A phenylalanine on a helix stands out in this binding site, surrounded in the starting model by side chains from both chains of an antibody Fv. It belongs to the target, a protein-tyrosine-phosphatase-like N-terminal domain-containing protein from Microbacterium.

Target sequence: MPHRTPEETVSIEEIAERLRPRFPEVPEETVRSVVEDSFDELHDAHVRDFVAVLVEKQAKKRLKAL

Starting Fv: VH: QVQLVQSGAEVKKPGSSVKVSCKASGYTSSKYFIHWVRQAPGQGLEWMGIIYVKLGLDYYNQRFKGRVTITADESTSTAYMELSSLRSEDTAVYYCARDDDSGVPLAYWGQGTLVTVSS VL: DIVMTQTPLSLSVTPGQPASISCRSSQSLLNSDGENNLHWYLQKPGQSPQLLIYKVSNRASGVPDRFSGSGSGTDFTLKISRVEAEDVGVYYCMQRYKAPITFGQGTKLEIK

Predicted structure:
Amino acid sequence: MPHRTPEETVSIEEIAERLRPRFPEVPEETVRSVVEDSFDELHDAHVRDFVAVLVEKQAKKRLKAL
Amino acid sequence: QVQLVQSGAEVKKPGSSVKVSCKASGYTSSKYFIHWVRQAPGQGLEWMGIIYVKLGLDYYNQRFKGRVTITADESTSTAYMELSSLRSEDTAVYYCARDDDSGVPLAYWGQGTLVTVSS
Amino acid sequence: DIVMTQTPLSLSVTPGQPASISCRSSQSLLNSDGENNLHWYLQKPGQSPQLLIYKVSNRASGVPDRFSGSGSGTDFTLKISRVEAEDVGVYYCMQRYKAPITFGQGTKLEIK
């Protein structure tokens, strides 16, 4: 598995915090796990420069489908 | 190798829409990004947006104020860019471009599609 | 938006002489991995842009070794050690550190 940079780790935390109040019925650890999985999915595409905006979009989509 | 072939030139009236296609060949995976970049006559390059083909995740330059829609058809390896509410300022060559498999940015470019907006 | 500023905007060079193009970004392009997300493209007359150099100093496949790039943070330079007729066109720097992707204004290189 690729290692995450400190910037990427901070981005995951920030995204999870933004999404948590939109999905109050979803446990906090589940929100974070979905964000992490969404990040890992895009990280495999060898693109790091748009991760935050695309990760948040993908994670929101997944949380809505729960 | 990887080739990007775009649809042909178009002449459009102000207020209409245009949809440009970009067919990728020489590649079988859907795990790649397609960018759209335009160039007005005698001007520089302007990035319009991006799509991650596998997930259909799109993102746009806010300068277009929601006039751009980028889509992809994974089964035909074809990406599309649609620009609506056309103005004369939208006259440009529209390029699609793709990162390589190692993430090298905009490594492959289509031949460009001239869109002319005139009354 | 990260603004990319190129100098000069136009350059006329005698064949065989060196050329240098500067690119300055309005904010640092250096990421936490120590890589600068600054890239160079050449658009020859009548052609699509083509990748020349990525991540400051890595030449794309097929690019002659007379092309080199350097710099870090906000200040970057493209150098051509000996300009040839085939080098004519417009050179663009581009950043891919933050959306939206932005290009410099371009530097037109001509043979004198």

All structures and binding effects here come from computation, not experiment. The prefixes H: and L: mark the binder's heavy and light chains, and target residues have no prefix. Numbering is sequential along each chain rather than by an antibody scheme. Each variant is built on, and compared with, the best design so far.

## Serine in CDR-H3

What does H:Asp101→Ser do?

It is predicted to be neutral, so the starting design stays. Both side chains only graze His46, which suggests that the negative charge contributes little here.

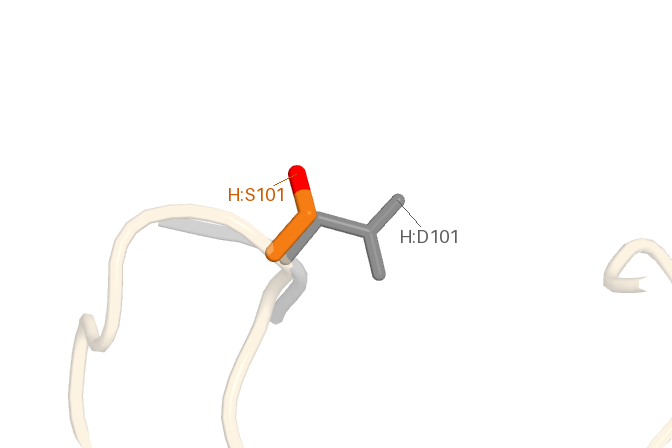
H:Asp101→Ser, with the old side chain gray and the new one orange; target residues, blue in the close-ups, are too distant to appear here. Each close-up shows one of several predicted models, with close polar atoms joined by dashes; only those that persist from model to model count as bonds in the text.

## Arginine beside Val53

How does H:Tyr59→Arg fare?

It is predicted to impair binding and is dropped. The CDR-H2 tyrosine rests against Val53, whereas the arginine variant cannot be placed reliably on the target. A charged group may suit this nonpolar spot poorly, but there are no dependable new contacts to confirm that.

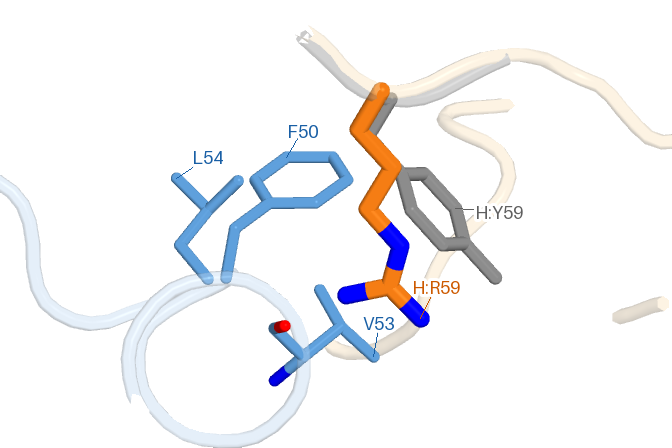
H:Tyr59→Arg, overlaid on the earlier design's pose, with Phe50, Val53 and Leu54.

## Glutamine in CDR-H2

What follows from H:Leu57→Gln?

The result is a predicted loss, and leucine stays. Leucine lies against Leu42 and Gln58, so a polar amide plausibly gives up hydrophobic contact. This is tentative, since the variant's binding position is uncertain.

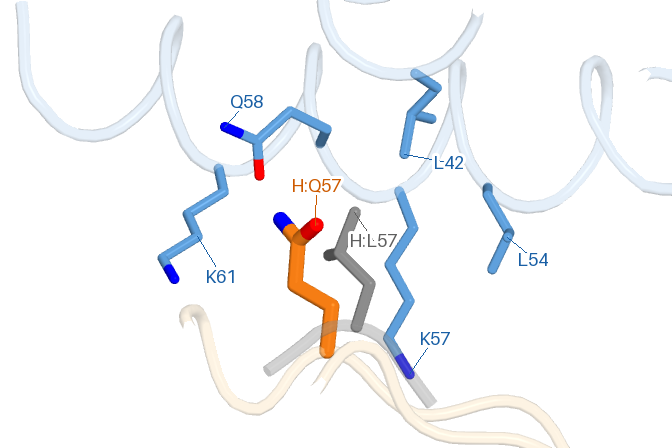
H:Leu57→Gln, overlaid on the earlier design's pose, with Leu42, Leu54, Lys57 and Gln58.

## CDR-H1 and CDR-L3 together

Is H:Phe33→Tyr + L:Arg96→Val expected to help or hurt?

The pair is expected to help and becomes the best design so far. H:Phe33 touches Val47 and Leu54; the tyrosine touches Ala45 and Leu54 and, having a hydroxyl, hydrogen-bonds to the Leu42 backbone. L:Val96 meets Val47, giving up the arginine's packing against Asp49 and Phe50 and its salt bridge to Asp49. L:Tyr97 now hydrogen-bonds to Asp49, perhaps compensating. Neither replacement can be credited alone.

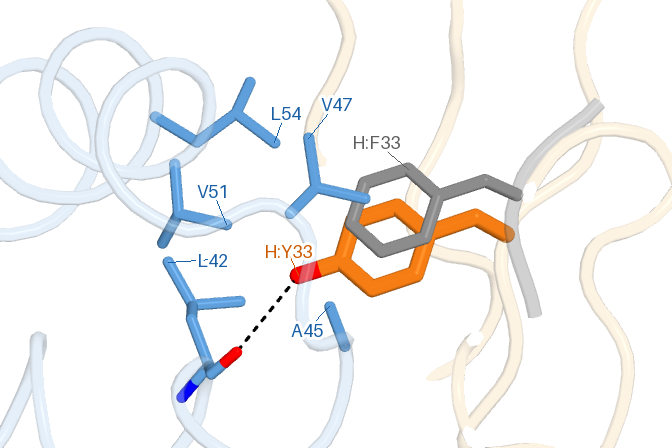
H:Phe33→Tyr among Leu42, Ala45, Val47, Val51 and Leu54.

## CDR-H1 and CDR-L1 together

What comes of H:His35→Phe + L:Asn31→Arg + L:Ser32→Gln?

The combination is computed to be favorable, and all three are carried forward. H:Phe35 reaches Phe50, where histidine has no stable contact. L:Arg31 forms a salt bridge with Asp49, where asparagine only skims Glu7 and Arg48. L:Gln32, however, loses the serine's hydrogen bonding to Glu7.

The binder also shifts, letting H:Tyr33 hydrogen-bond to the Val47 backbone and breaking a salt bridge between H:Lys54 and Glu41. Aromatic packing and the new charge pair may outweigh the losses, though their shares are unknown.

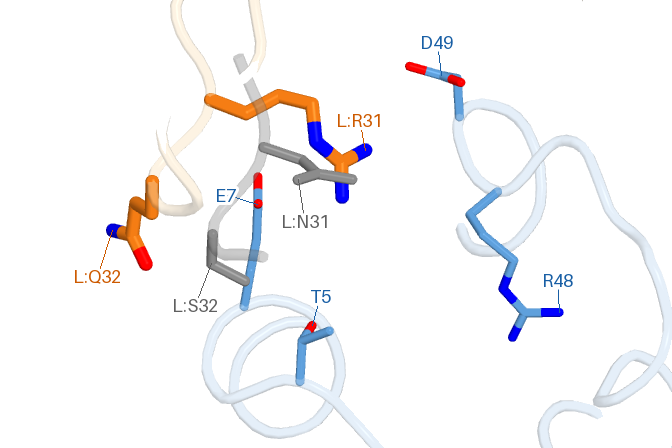
L:Asn31→Arg + L:Ser32→Gln near Thr5, Glu7, Arg48 and Asp49.

## Valine facing the target loop

How does H:Tyr52→Val affect the interface?

It is predicted to be strongly deleterious and is discarded. This CDR-H2 tyrosine covers Leu42 and Ala45 while hydrogen-bonding to Asp44 and the Ala45 backbone. Valine retains only Leu42, and the nearby salt bridge from H:Lys54 to Asp44 disappears. The position seems to need both the ring's reach and its polar tip.

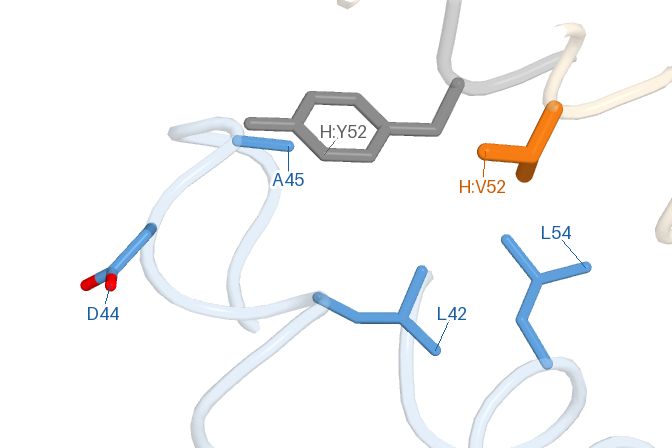
H:Tyr52→Val beside Leu42, Asp44, Ala45 and Leu54.

## Replacements across three loops

What is the effect of H:Tyr52→Glu + H:Pro105→Ile + L:Arg31→His?

A large loss is predicted, so none is kept. H:Glu52 scarcely reaches Leu42 and lacks the tyrosine's hydrogen bonds. L:His31 trades the Asp49 salt bridge for a hydrogen bond to Glu7, while H:Ile105 in CDR-H3 touches Val47 as proline does. Losing the tyrosine is a likely cause, given the valine result, but is not isolated here.

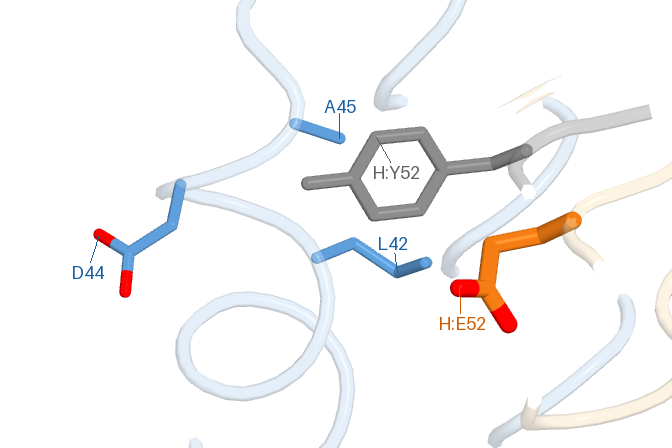
H:Tyr52→Glu with Leu42, Asp44 and Ala45.

## A pair of tryptophans

What happens with H:Phe35→Trp + H:Tyr59→Trp?

The variant is computed to be unfavorable and is set aside. H:Trp35 keeps Phe50 and adds Val47, H:Trp59 still meets Val53, and H:Lys54 loses its packing against Asp44. These contacts do not readily explain the result, though either larger ring might crowd its surroundings.

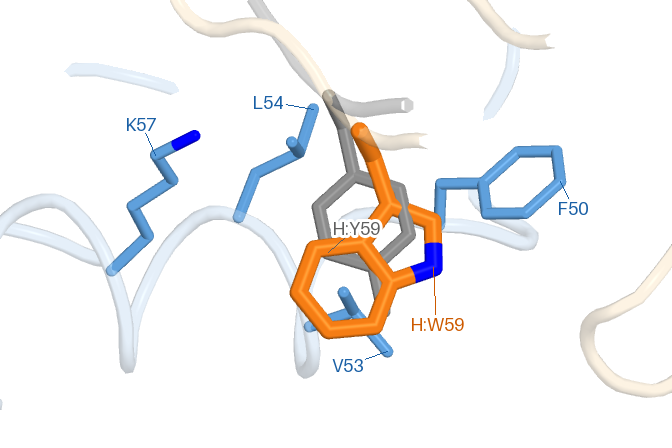
H:Tyr59→Trp near Phe50, Val53, Leu54 and Lys57.

## Tryptophan beside Leu42

How does H:Leu57→Trp compare?

It is predicted to improve binding and joins the best design so far. Tryptophan retains the leucine's contacts with Leu42, Leu54 and Gln58 and extends to Ser38 and Glu41. H:Ile50 also gains Leu54, although H:Lys31 loses a salt bridge to Asp44. The broad ring probably covers more of the helical surface on either side of the target's loop.

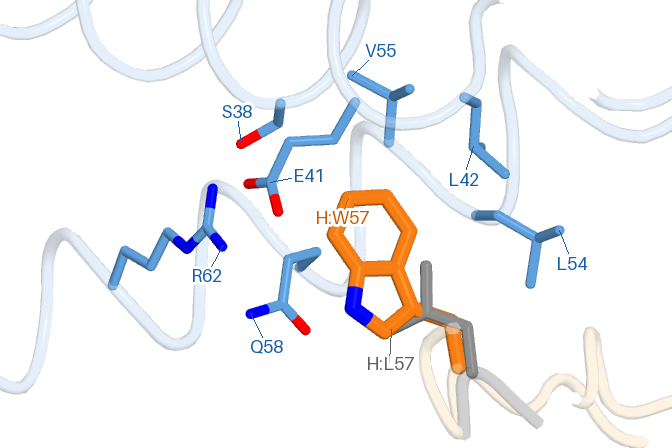
H:Leu57→Trp with Ser38, Glu41, Leu42, Leu54 and Gln58.

## Tyrosine beside Glu41

What does H:Leu55→Tyr bring?

It brings a predicted loss, so leucine remains at this CDR-H2 position. Tyrosine keeps Leu42 but swaps packing against Glu41 for a hydrogen bond to its backbone, and H:Lys54 no longer packs against Asp44. A new hydrogen bond must compete with water, and this one may not repay the lost packing.

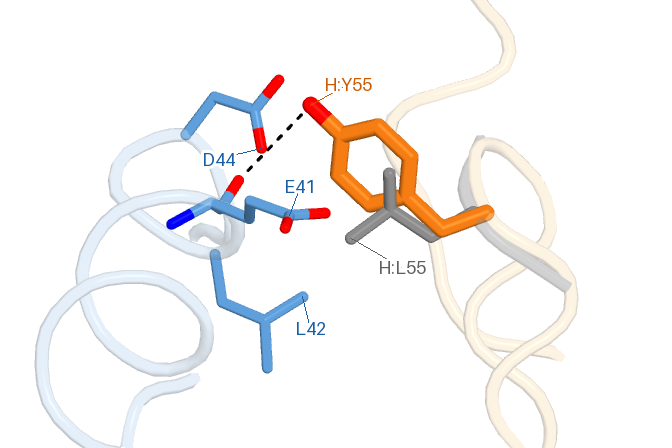
H:Leu55→Tyr next to Glu41, Leu42 and Asp44.

## Charges in CDR-H2 and CDR-H3

How does H:Tyr52→Lys + H:Asp100→Thr turn out?

It is expected to hurt greatly and is not adopted. Lysine touches Leu42 and forms a salt bridge with Asp44, but the tyrosine's hold on Ala45 is gone. H:Tyr33 also loses Ala45 and its bond to the Val47 backbone. H:Thr100, like the aspartate, merely brushes His46. Although the replacements are not separated, a charge pair appears a poor substitute for the tyrosine's fit.

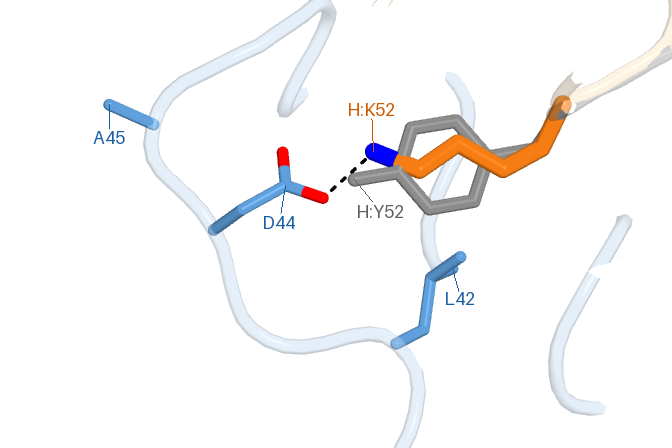
H:Tyr52→Lys facing Leu42, Asp44 and Ala45.

## CDR-H2 and CDR-L1 together

What results from H:Trp57→Leu + L:Arg31→Tyr?

Binding is predicted to be severely impaired, and both are rejected. Leucine gives up Ser38 and Glu41 while picking up Lys57. L:Tyr31 leans on Arg48, and the Asp49 salt bridge is lost. The binder shifts, and H:Tyr33 loses its bond to Val47. The earlier comparison of leucine with tryptophan suggests that the reversal contributes, and the missing charge pair may add to it.

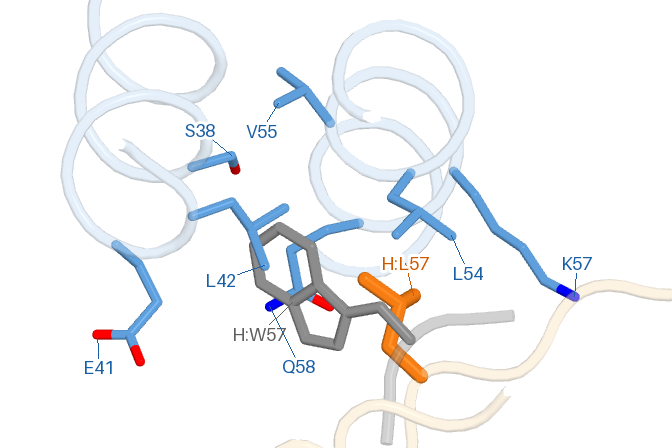
H:Trp57→Leu with Ser38, Glu41, Leu42, Leu54, Lys57 and Gln58.

## Aspartate facing the target loop

What does H:Tyr52→Asp do?

It is computed to be highly unfavorable, so tyrosine stays. Aspartate keeps only the Leu42 contact, the binder moves, and the links from H:Tyr33 to the Val47 backbone and from H:Lys54 to Asp44 break. Repulsion from Asp44 may contribute, but what every replacement tried here shares is the loss of the ring and its hold on Ala45.

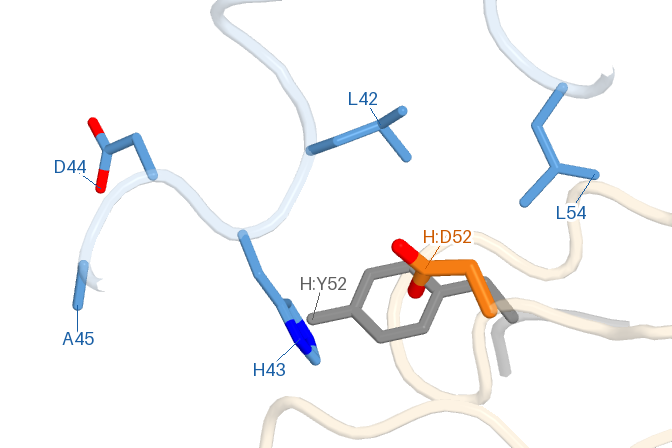
H:Tyr52→Asp near Leu42, His43, Asp44, Ala45 and Leu54.

## Leucine beside Val53

How does the design respond to H:Tyr59→Leu?

Predicted binding is about unchanged, and tyrosine is retained. Leucine still rests on Val53, though H:Ile50 loses Leu54. A nonpolar side chain apparently serves here without being aromatic.

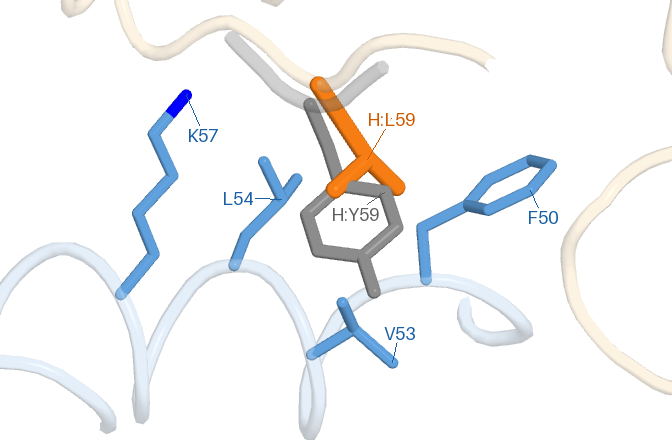
H:Tyr59→Leu with Phe50, Val53, Leu54 and Lys57.

## Phenylalanine beside Val53

What is the outcome of H:Tyr59→Phe?

It is predicted to be neutral and is not carried forward. The ring meets Val53 as before, implying that the hydroxyl adds little at this position.

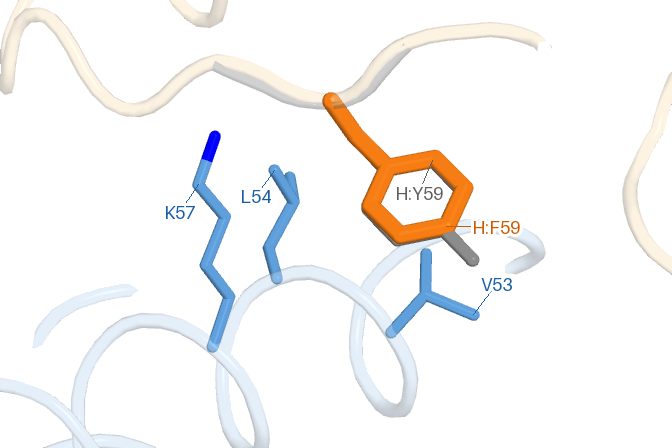
H:Tyr59→Phe beside Val53, Leu54 and Lys57.

## Serine in CDR-L1

How does L:Gln32→Ser fare?

It is expected neither to help nor to hurt, so glutamine stays. Restoring the starting serine exchanges packing against Glu7 for a hydrogen bond to it, seemingly an even trade.

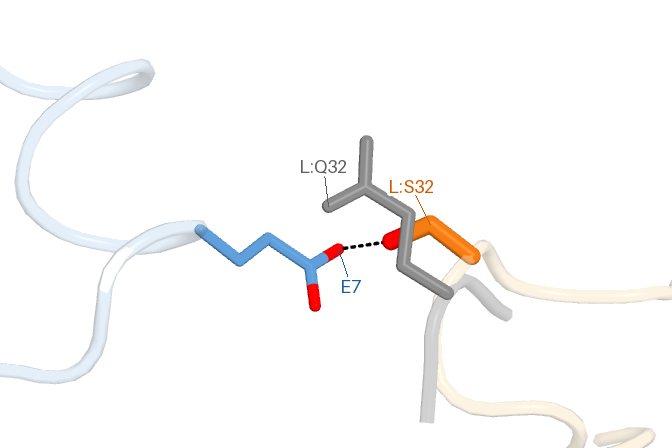
L:Gln32→Ser next to Glu7.

## Aspartate in CDR-H1

What follows from H:Tyr33→Asp?

The predicted loss is large, and the variant is dropped. Tyrosine nestles among Ala45, Val47, Phe50 and Leu54 and hydrogen-bonds to the Val47 backbone. Aspartate holds no stable contact, and the binder sits differently on the target. A short, charged side chain probably cannot fill this hydrophobic patch.

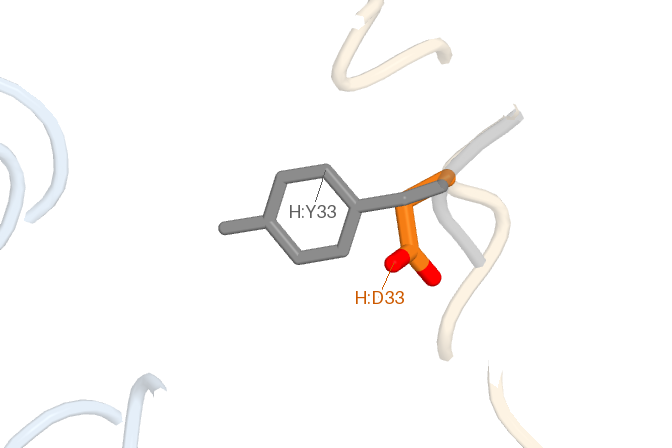
H:Tyr33→Asp, with the old binder overlaid on the new pose and no target residue near enough to show.

## Glutamine in CDR-L3

What is the effect of L:Pro100→Gln?

It is predicted to be beneficial and is kept. Proline has no lasting target contact and glutamine only grazes Phe50, so the effect looks indirect. Neighboring L:Ala99 gains Phe50 and Val53, and framework residue H:Trp47 gains Phe50, while H:Tyr33 and H:Phe35 lose it. Removing proline's backbone constraint may let the loop settle differently around that ring.

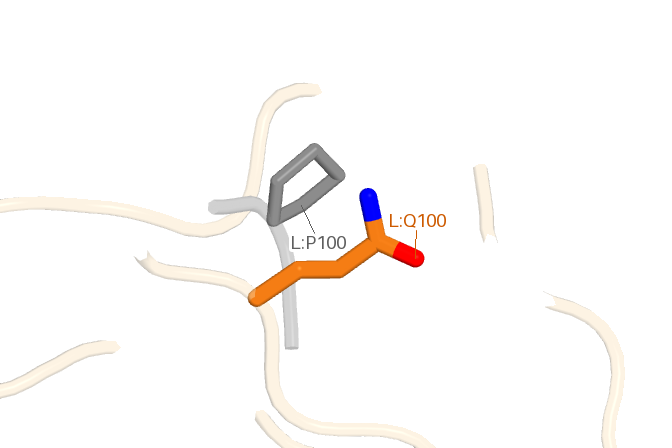
L:Pro100→Gln, with no target residue near enough to show.

## The resulting design and its interface

The best design overall is the L:Pro100→Gln variant: VH: QVQLVQSGAEVKKPGSSVKVSCKASGYTSSKYYIFWVRQAPGQGLEWMGIIYVKLGWDYYNQRFKGRVTITADESTSTAYMELSSLRSEDTAVYYCARDDDSGVPLAYWGQGTLVTVSS VL: DIVMTQTPLSLSVTPGQPASISCRSSQSLLRQDGENNLHWYLQKPGQSPQLLIYKVSNRASGVPDRFSGSGSGTDFTLKISRVEAEDVGVYYCMQVYKAQITFGQGTKLEIK

It carries H:Phe33→Tyr + H:His35→Phe + H:Leu57→Trp + L:Asn31→Arg + L:Ser32→Gln + L:Arg96→Val + L:Pro100→Gln. Its interface is modelled with confidence, and its predicted gain over the start is large.

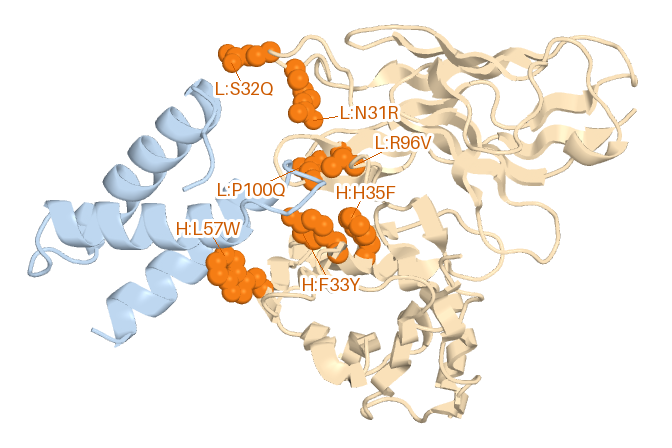
The whole final complex, with the target pale blue, the binder pale orange and side chains that differ from the start as orange spheres.

The predictions favor tyrosines at H:33 and H:52, whose rings cover nonpolar residues while their hydroxyls can bond to the backbone of the target's loop. They also favor a broad aromatic at H:57, spanning Leu42 and Leu54, with leucine rather than tyrosine at H:55. Phe50 is best surrounded by nonpolar groups, here H:Trp47, H:Ile50, H:Tyr59, L:Val96, L:Ala99 and L:Ile101, and glutamine is preferred to proline at L:100.

Complementary charges border this core: H:Lys54 with Asp44, H:Asp58 with Lys57, and L:Arg31 with Asp49, though none is tested alone. H:59 accepts tyrosine, phenylalanine or leucine, while H:101 and L:32 tolerate serine. The predictions argue against arginine at H:59, glutamine at H:57, paired tryptophans at H:35 and H:59 and, above all, short or charged side chains in place of H:Tyr33 or H:Tyr52.